Shaping a nanobody against a Frankiaceae plasmid stabilization protein

A tyrosine on a loop is the landmark of this site on the target, a plasmid stabilization system protein from Frankiaceae. Around it lie acidic helix residues, strands carrying both nonpolar and polar side chains, and the end of the chain.

Target sequence: MARYTIRWVTYAEQQRDTLPSESRHDLEALLNRLINDPRRQGTYDKRTELWRTVFGYGLLTYSIEDRWVTITVLRATWIG

Starting nanobody: EVQLVESGGGLVQAGGSLRLSCVASGILSDESLFAWYRQPPGNERDWVATISGSRTKYADSVKGRFTVSRDNAKNTLYLQMNSLEPEDTATYYCWDAFGDIWGQGTLVTVSS

Here is the predicted structure of the unmutated complex.
């Protein structure tokens, strides 16, 4: 079973770094699930060609690149 | 796709209570992420509360006075607002953060 590498675009990396400390466990749990089976963790949006999923009070937007076995995170926001 | 319709707004005296409803056209799930926002007249939209599964979170300005809940059987989110103050006057919106869908809003006016 493939294990994906997670890459963060600059904007998403900045968002991740500003997330509150309470989000850490929820985000880490999600990322561990994503590396093993990213299509099972979220919903695909045909309009944007991106995936979305929830972690605690947060949203993650990502793309899956099977050729490079890579998940690219484009946004990570916390609603609160 | 989910559509959201808020109701329950109106005119109420300070110290009073209102319950807002947000009816969803789709099925609400425990994995859904919803929030209430409010927009005071002439101001930007402010975050009020978030519900994610059974977890809830509130803005400091409304803690202890407002309670968010959901009834999945009725596809409805609620915002119970107690001890209302004139500063709570705003148009209240529910938001499906996952789908990025906003309701049309319901106006709450709190008179002194």
């Amino acid at each position: 079973m493939a294990r994906y590498t997670i890459r963060w675009v600059t904007y998403a990396e900045q968002q991740r770094d500003t997330l509150p400390s309470e989000s850490r466990h929820d985000l880490e749990a999600l990322l561990n699930r994503l590396i093993n089976d990213p299509r099972r963790q979220g919903t695909y949006d045909k309009r944007t060609e991106l995936w979305r999923t929830v972690f605690g009070y947060g949203l993650l937007t990502y793309s899956i690149e099977d050729r490079w076995v890579t998940i690219t995170v484009l946004r990570a926001t916390w609603i609160g | 796709e989910v559509q959201l319709v808020e109701s329950g707004g109106g005119l109420v005296q300070a110290g009073g209570s209102l319950r807002l409803s947000c009816v969803a056209s789709g099925i609400l799930s425990d994995e859904s992420l919803f929030a209430w926002y409010r927009q005071p007249p002439g101001n930007e939209r402010d975050w009020v509360a978030t519900i994610s599964g059974s977890r809830t979170k509130y803005a400091d300005s409304v803690k202890g006075r407002f309670t968010v809940s959901r009834d999945n059987a009725k596809n409805t989110l609620y915002l119970q607002m107690n001890s209302l103050e004139p500063e709570d006057t705003a148009t209240y919106y529910c938001w499906d953060a996952f789908g990025d869908i906003w309701g049309q809003g319901t106006l709450v006016t709190v008179s002194s």

All structures and binding outcomes here are computed, and none is measured. Residues are numbered sequentially along each chain, not by an antibody scheme.

At the start, the binder's CDR2 loop and Leu33 of CDR1 gather around target Tyr57, while Phe98 of CDR3 lies against the target's strands. Each candidate is made from, and compared with, the best design so far, called the parent.

What happens when binder CDR2 takes Ser52 to Thr, Arg55 to Phe and Lys57 to His?

Prediction: Computed binding goes down sharply. In the parent, Ser52 hydrogen-bonds to the backbone of target Gly56, and Arg55 and Lys57 form salt bridges with target Asp26 and Glu22. Removing positive charge opposite these acids may contribute, but the candidate has no reliable pose and the mutations cannot be separated.

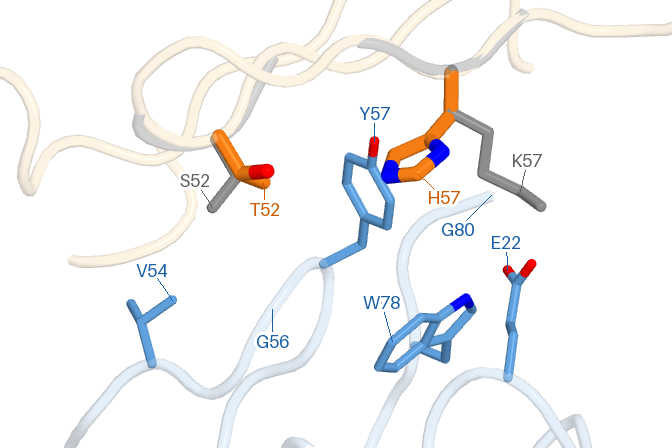
Lys57 to His and Ser52 to Thr are laid onto the parent's pose, with old side chains gray, new ones orange and target residues, including Glu22, Gly56 and Tyr57, blue. These views use one predicted model apiece and draw its polar contacts as dashes; the text follows the consensus of the predictions, so the two can differ.

What does Ala97 to Gly do in the binder's CDR3?

Prediction: The modelled interface improves, and this candidate becomes the parent. The alanine only grazes target Leu59 and Ile79, and the glycine only grazes target Arg52 and Leu59. Binder Trp95, however, now packs against Leu59, so losing the methyl group may let the loop settle differently.

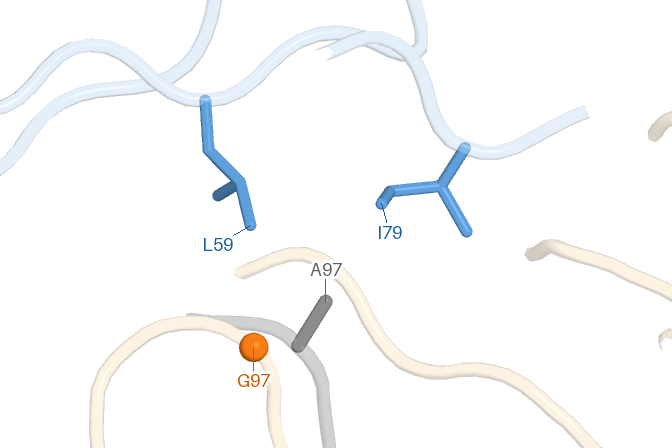
Ala97 to Gly is shown with target Leu59 and Ile79.

How does the binder fare with Leu33 to Tyr, Ser52 to Asp and Gly99 to Phe, one in each CDR?

Prediction: Predicted affinity falls steeply. The parent's Leu33 rests against target Tyr57, Leu59 and Ile79, its Ser52 bonds to the target backbone, and its Gly99 has no lasting contact. Tyrosine might crowd the nonpolar patch, and aspartate lacks serine's hydrogen-bond donor, but without a dependable pose these remain guesses.

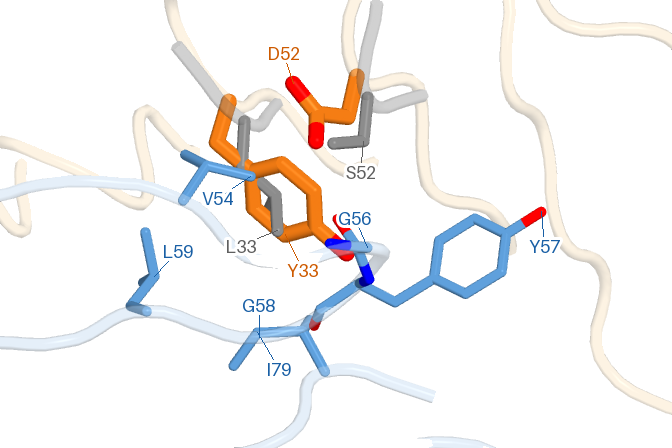
Leu33 to Tyr and Ser52 to Asp are laid onto the parent's pose near target Gly56, Tyr57, Leu59 and Ile79.

What if each binder CDR gains a charge, through Ser32 to Asp, Ser52 to Asp and Trp95 to Arg?

Prediction: The set is predicted to impair binding severely. In the parent, Ser32 just brushes target Val54, Ser52 bonds to target Gly56, and Trp95 covers target Leu59 and Ile79. Arginine seems a poor partner for those last hydrocarbon side chains, though the candidate cannot be placed with confidence and the aspartates may share the blame.

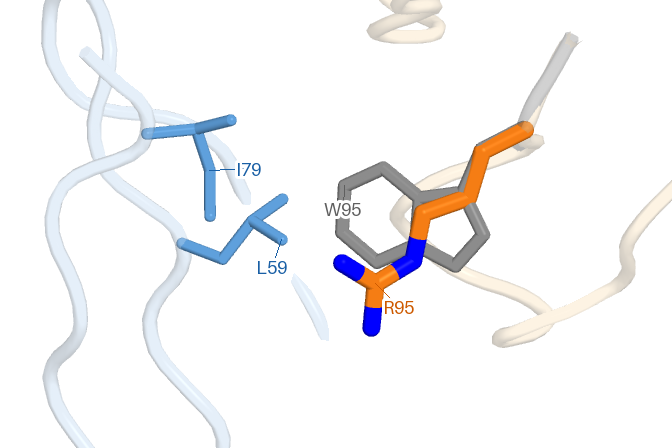
Trp95 to Arg is laid onto the parent's pose beside target Leu59 and Ile79.

What follows from Thr50 to Asn and Thr56 to Gly in binder CDR2, with Phe98 to Asn in CDR3?

Prediction: The modelled interface deteriorates greatly. The parent's Thr50 hydrogen-bonds to the backbone of target Ile79, and its Thr56 backbone bonds to target Tyr57. Its Phe98 spreads over target Thr43, Arg52, Thr53, Val54 and Leu59, a surface that a small polar asparagine probably cannot cover. No trustworthy pose emerges to show what survives.

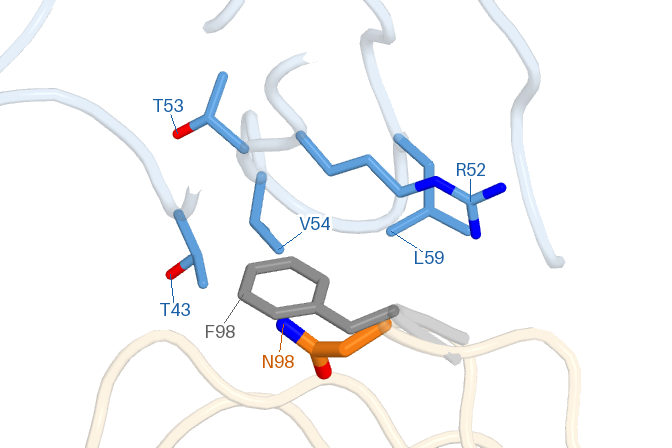
Phe98 to Asn is laid onto the parent's pose among target Thr43, Arg52, Thr53, Val54 and Leu59.

How do binder Thr50 to Ile, Ser52 to Asn and Gly99 to Tyr work together?

Prediction: Computed binding is about the same, and the parent stays. Ile50 keeps contact with target Tyr57 and trades the hydrogen bond to target Ile79 for packing. Asn52 preserves the bond to target Gly56, and Tyr99 reaches target Thr43. Elsewhere, binder Phe98 adds target Gln41 and Gly42 and binder Asp100 meets target Arg52, while binder Leu33 leaves target Leu59 and Ile79. The gains and losses may cancel.

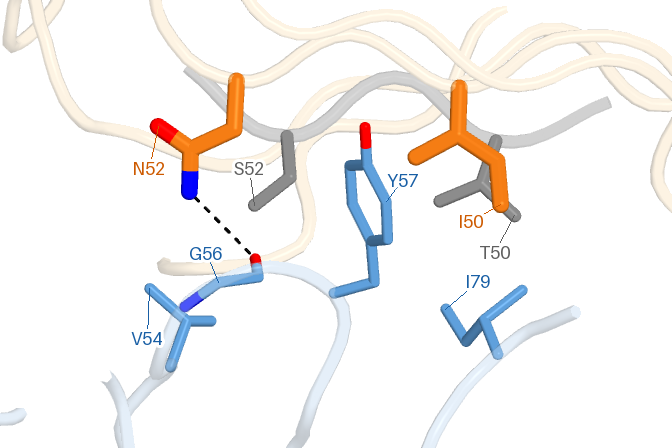
Thr50 to Ile and Ser52 to Asn appear with target Val54, Gly56, Tyr57 and Ile79.

What comes of binder Lys57 to Arg alone?

Prediction: Predicted affinity falls. Arginine retains the salt bridge with target Glu22 and the packing against target Tyr57, but touches target Trp78 instead of the terminal Gly80. Its broader tip may fit this parent less well, although such similar contacts do not clearly explain the drop.

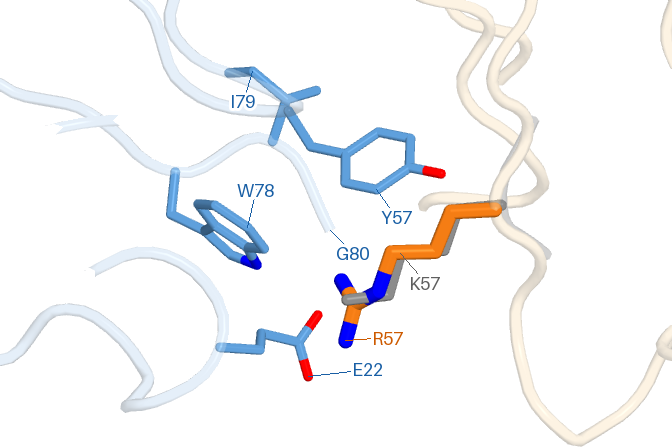
Lys57 to Arg is shown with target Glu22, Tyr57, Trp78 and Gly80.

What about binder Arg55 to Leu, Lys57 to Arg and Phe98 to Tyr?

Prediction: Computed binding goes down by a wide margin. Both CDR2 positions still lean on target Tyr57, but their salt bridges to target Asp26 and Glu22 are gone. Binder Tyr98 holds its backbone bond to target Arg52, while its packing shrinks to target Thr43 and Val54. Lost charge pairing and reduced coverage could both matter.

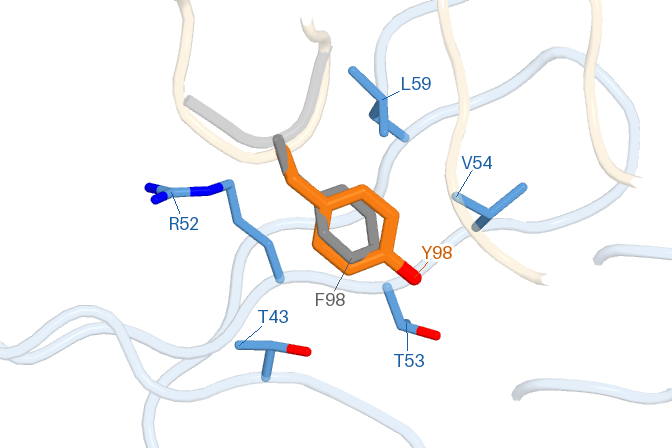
Phe98 to Tyr appears among target Thr43, Arg52, Thr53, Val54 and Leu59.

How does the binder respond to Thr50 to Tyr?

Prediction: The mutation is predicted to impair binding greatly. Tyrosine still meets target Tyr57, still bonds to the backbone of target Ile79, and adds packing against Ile79 and Gly80. Yet despite further gains along CDR2, binder framework residue Trp47 loses Ile79 and Gly80, and binder Trp95 loses target Leu59. The large ring seems to displace useful neighbours.

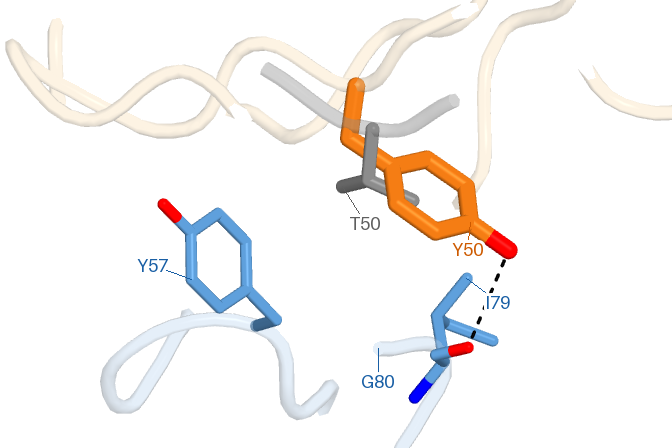
Thr50 to Tyr is shown beside target Tyr57, Ile79 and Gly80.

What is the effect of binder Lys57 to Tyr?

Prediction: The modelled interface deteriorates sharply. Lysine lies along target Tyr57 and Gly80 and pairs its charge with target Glu22. A rigid, neutral ring cannot form that salt bridge and may not fit the same space, though its pose is too uncertain to tell.

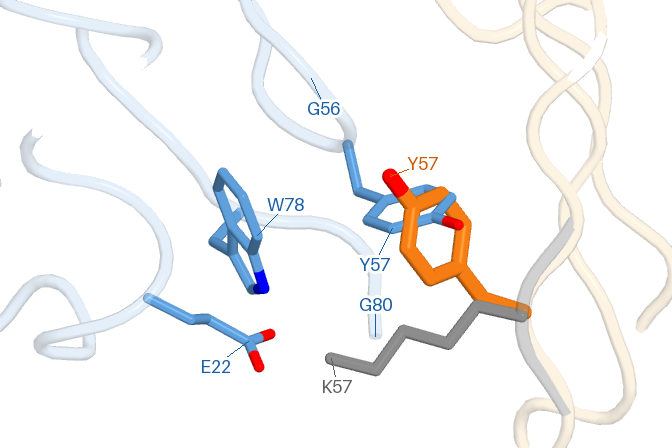
Lys57 to Tyr is laid onto the parent's pose near target Glu22, Tyr57, Trp78 and Gly80.

What does binder Thr50 to Ser change?

Prediction: There is a large fall in predicted affinity. Serine remains against target Tyr57 but, despite keeping a hydroxyl, loses the hydrogen bond to the backbone of target Ile79. Threonine's methyl branch may both fill space and aim the hydroxyl.

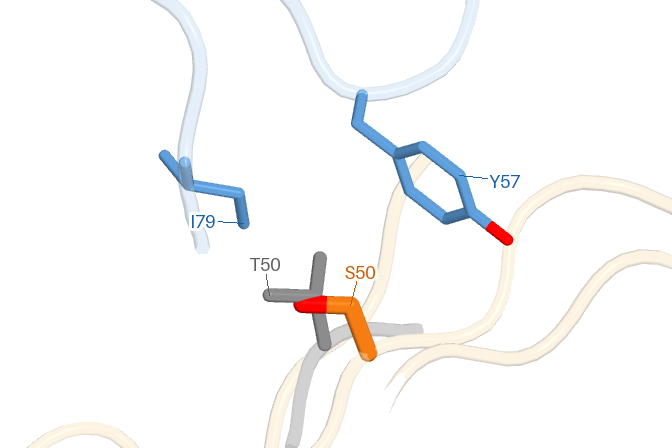
Thr50 to Ser appears with target Tyr57 and Ile79.

What happens with Gly99 to Ser in binder CDR3?

Prediction: Computed binding holds about level, and the mutation is not kept. Glycine has no steady partner, and serine only skims target Arg47 and Arg52, apparently too lightly to matter.

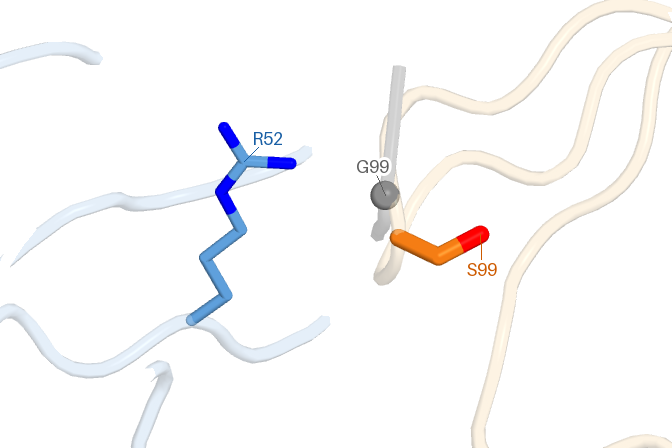
Gly99 to Ser is shown near target Arg52.

Where does binder Thr50 to Met lead?

Prediction: Computed binding goes down. Methionine packs against target Tyr57, Ile79 and Gly80 without threonine's hydrogen bond. CDR3 gains some contact, but binder Trp47 loses Ile79 and Gly80, and binder Leu33 loses target Leu59. As with tyrosine, a longer side chain appears to compete with Trp47 for the target's tail.

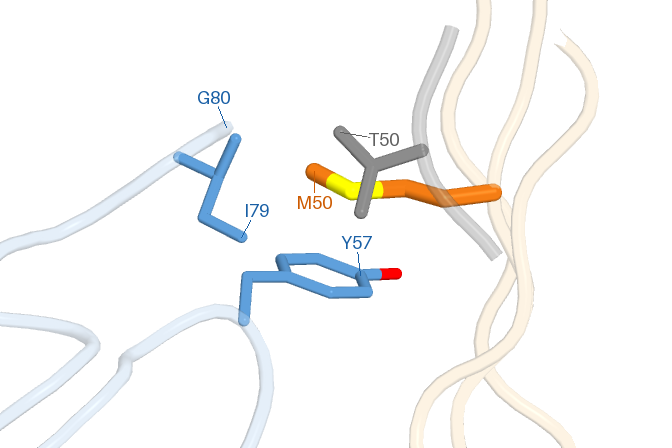
Thr50 to Met appears beside target Tyr57, Ile79 and Gly80.

And what of binder Gly99 to Thr?

Prediction: Predicted affinity is essentially unchanged, so the parent stays. Where glycine makes no lasting contact, threonine merely brushes target Arg52. A small hydroxyl side chain seems to offer little here.

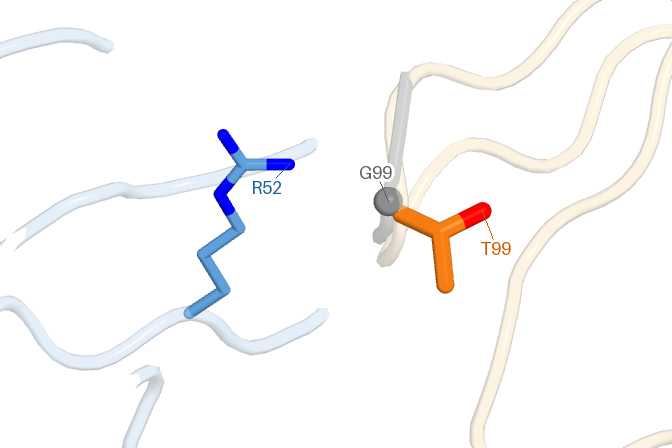
Gly99 to Thr is shown near target Arg52.

What results from Gly53 to Lys in binder CDR2, with Phe98 to Leu and Gly99 to Leu in CDR3?

Prediction: Predicted affinity rises, and all three mutations pass into the new parent. Leu98 covers less than phenylalanine, giving up target Thr43 and Leu59, but keeps its packing against target Arg52, Thr53 and Val54 and its backbone bond to Arg52. The backbone of Leu99 makes new hydrogen bonds to target Arg47 and Arg52. Lys53, like the glycine before it, has no steady contact, and binder Leu33 loses target Leu59. Better backbone pairing in CDR3 is a plausible cause, but no single mutation can be credited.

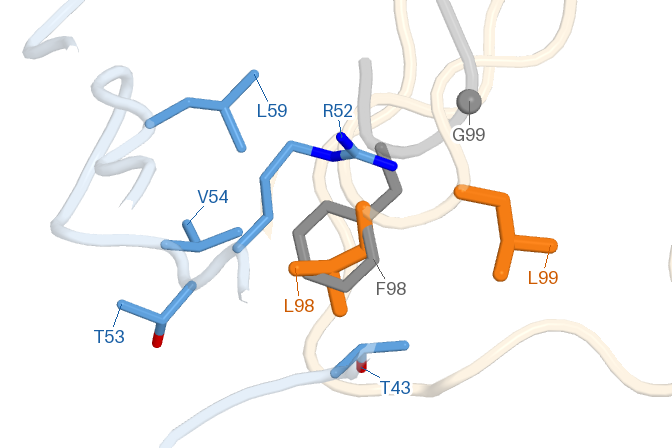
Phe98 to Leu and Gly99 to Leu appear with target Thr43, Arg52, Thr53, Val54 and Leu59.

How does binder Lys57 to Arg behave in this parent?

Prediction: Computed binding stays about the same, and lysine is retained. Here the lysine touches target Tyr57 and Gly80 but has no salt bridge with target Glu22. Arginine restores that bridge and exchanges Gly80 for target Trp78, while binder Ser52 gains packing against Tyr57. The regained bridge may explain why an earlier setback is now neutral.

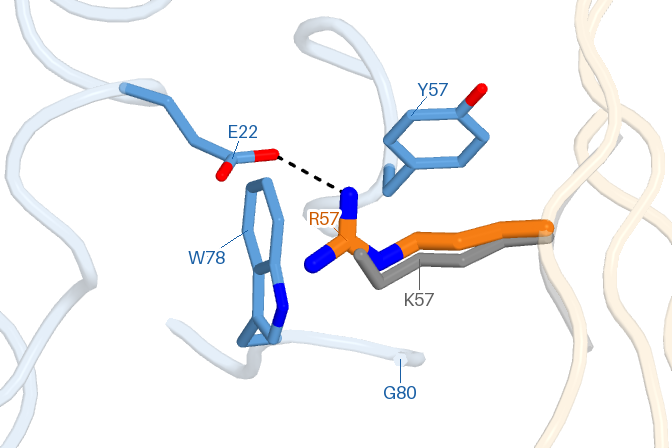
Lys57 to Arg is shown among target Glu22, Tyr57, Trp78 and Gly80.

What if binder CDR3 takes Gly97 to Ala, Leu99 to Glu and Asp100 to Asn?

Prediction: The modelled interface deteriorates severely. Ala97 keeps the glycine's backbone bond to target Arg52, and Asn100 still rests against that arginine. Glu99, however, loses the backbone bonds to target Arg47 and Arg52 and only grazes target Thr43. That is the clearest loss, though the other mutations may also reshape the loop.

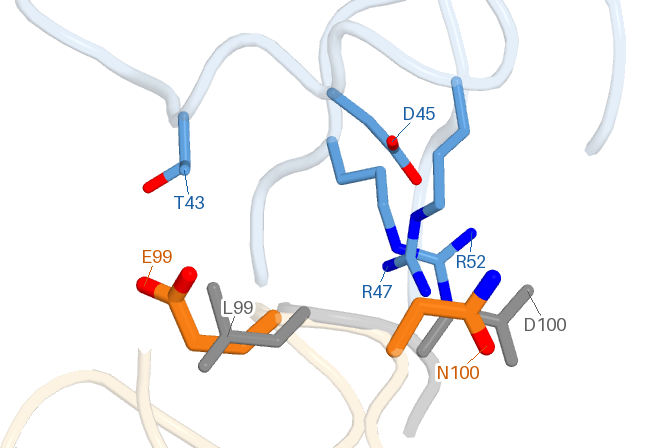
Asp100 to Asn and Leu99 to Glu appear with target Thr43, Asp45, Arg47 and Arg52.

What does binder Leu98 to Gly do?

Prediction: It is predicted to impair binding. This position's backbone bond to target Arg52 survives, but its packing against target Arg52, Thr53 and Val54 disappears, and binder Leu99 loses its own bond to Arg52. The side chain probably both covers the strand and steadies the neighbouring backbone.

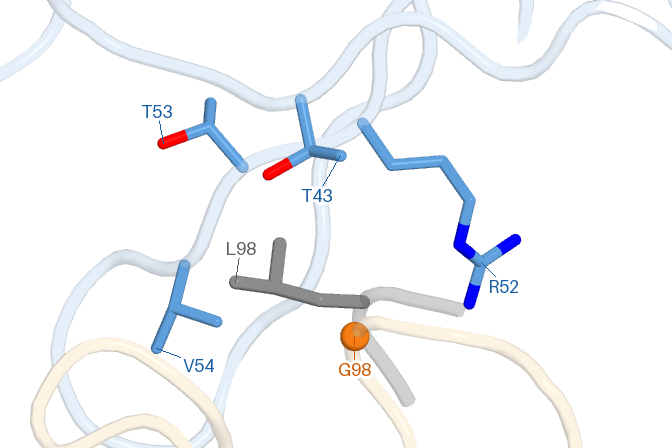
Leu98 to Gly is shown with target Thr43, Arg52, Thr53 and Val54.

How does binder CDR2 fare with Ser54 to Gly, Thr56 to Gly and Lys57 to Arg?

Prediction: Predicted affinity hardly moves, and the parent is kept. Binder position 54 has no steady contact either way. Gly56 loses the backbone bond to target Tyr57, which the backbone of binder Arg55 takes over. Arg57 gains a salt bridge with target Glu22, while Arg55 gives up its bridge with target Asp26 and its packing against Tyr57. The loop appears to swap one workable arrangement for another.

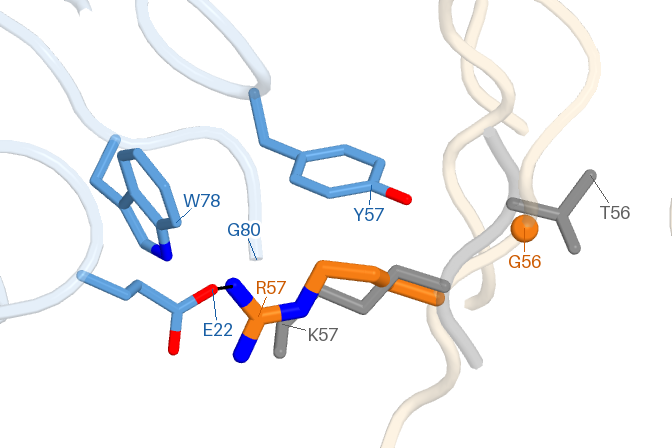
Lys57 to Arg and Thr56 to Gly appear with target Glu22, Tyr57, Trp78 and Gly80.

The best design overall carries Gly53 to Lys, Ala97 to Gly, Phe98 to Leu and Gly99 to Leu. Its computed binding is better than that of the starting nanobody, and its interface is modelled with confidence.

Final nanobody: EVQLVESGGGLVQAGGSLRLSCVASGILSDESLFAWYRQPPGNERDWVATISKSRTKYADSVKGRFTVSRDNAKNTLYLQMNSLEPEDTATYYCWDGLLDIWGQGTLVTVSS

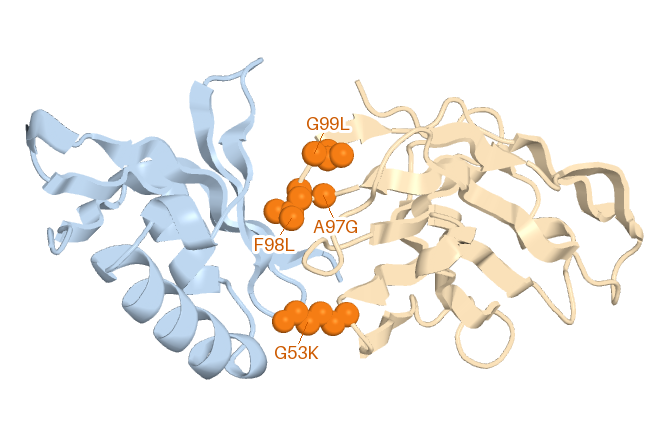
The whole final complex shows the target in pale blue and the binder in pale orange, with side chains that differ from the start as orange spheres.

Around target Tyr57 and Ile79, the predictions favor a nonpolar surround of binder Leu33, Trp47 and Trp95, with a compact, branched residue at binder position 50. Threonine suits that spot and isoleucine is tolerated in combination, whereas serine, methionine and tyrosine each lower computed binding. Binder position 52 appears to want a hydrogen-bond donor, serine or asparagine, for the backbone of target Gly56. Positive side chains are favored at binder positions 55 and 57, facing target Asp26 and Glu22, although the salt bridges need not both be present.

In CDR3, the predictions favor glycine at 97, a nonpolar side chain at 98 over target Arg52, Thr53 and Val54, and a backbone placed to hydrogen-bond with target Arg47 and Arg52, as in the design with Leu99. They argue against tyrosine at binder position 57 and against removing the side chain at 98. Less certainly, because these appear only alongside other mutations, they also disfavor tyrosine at 33, aspartate at 52, arginine at 95 and glutamate at 99.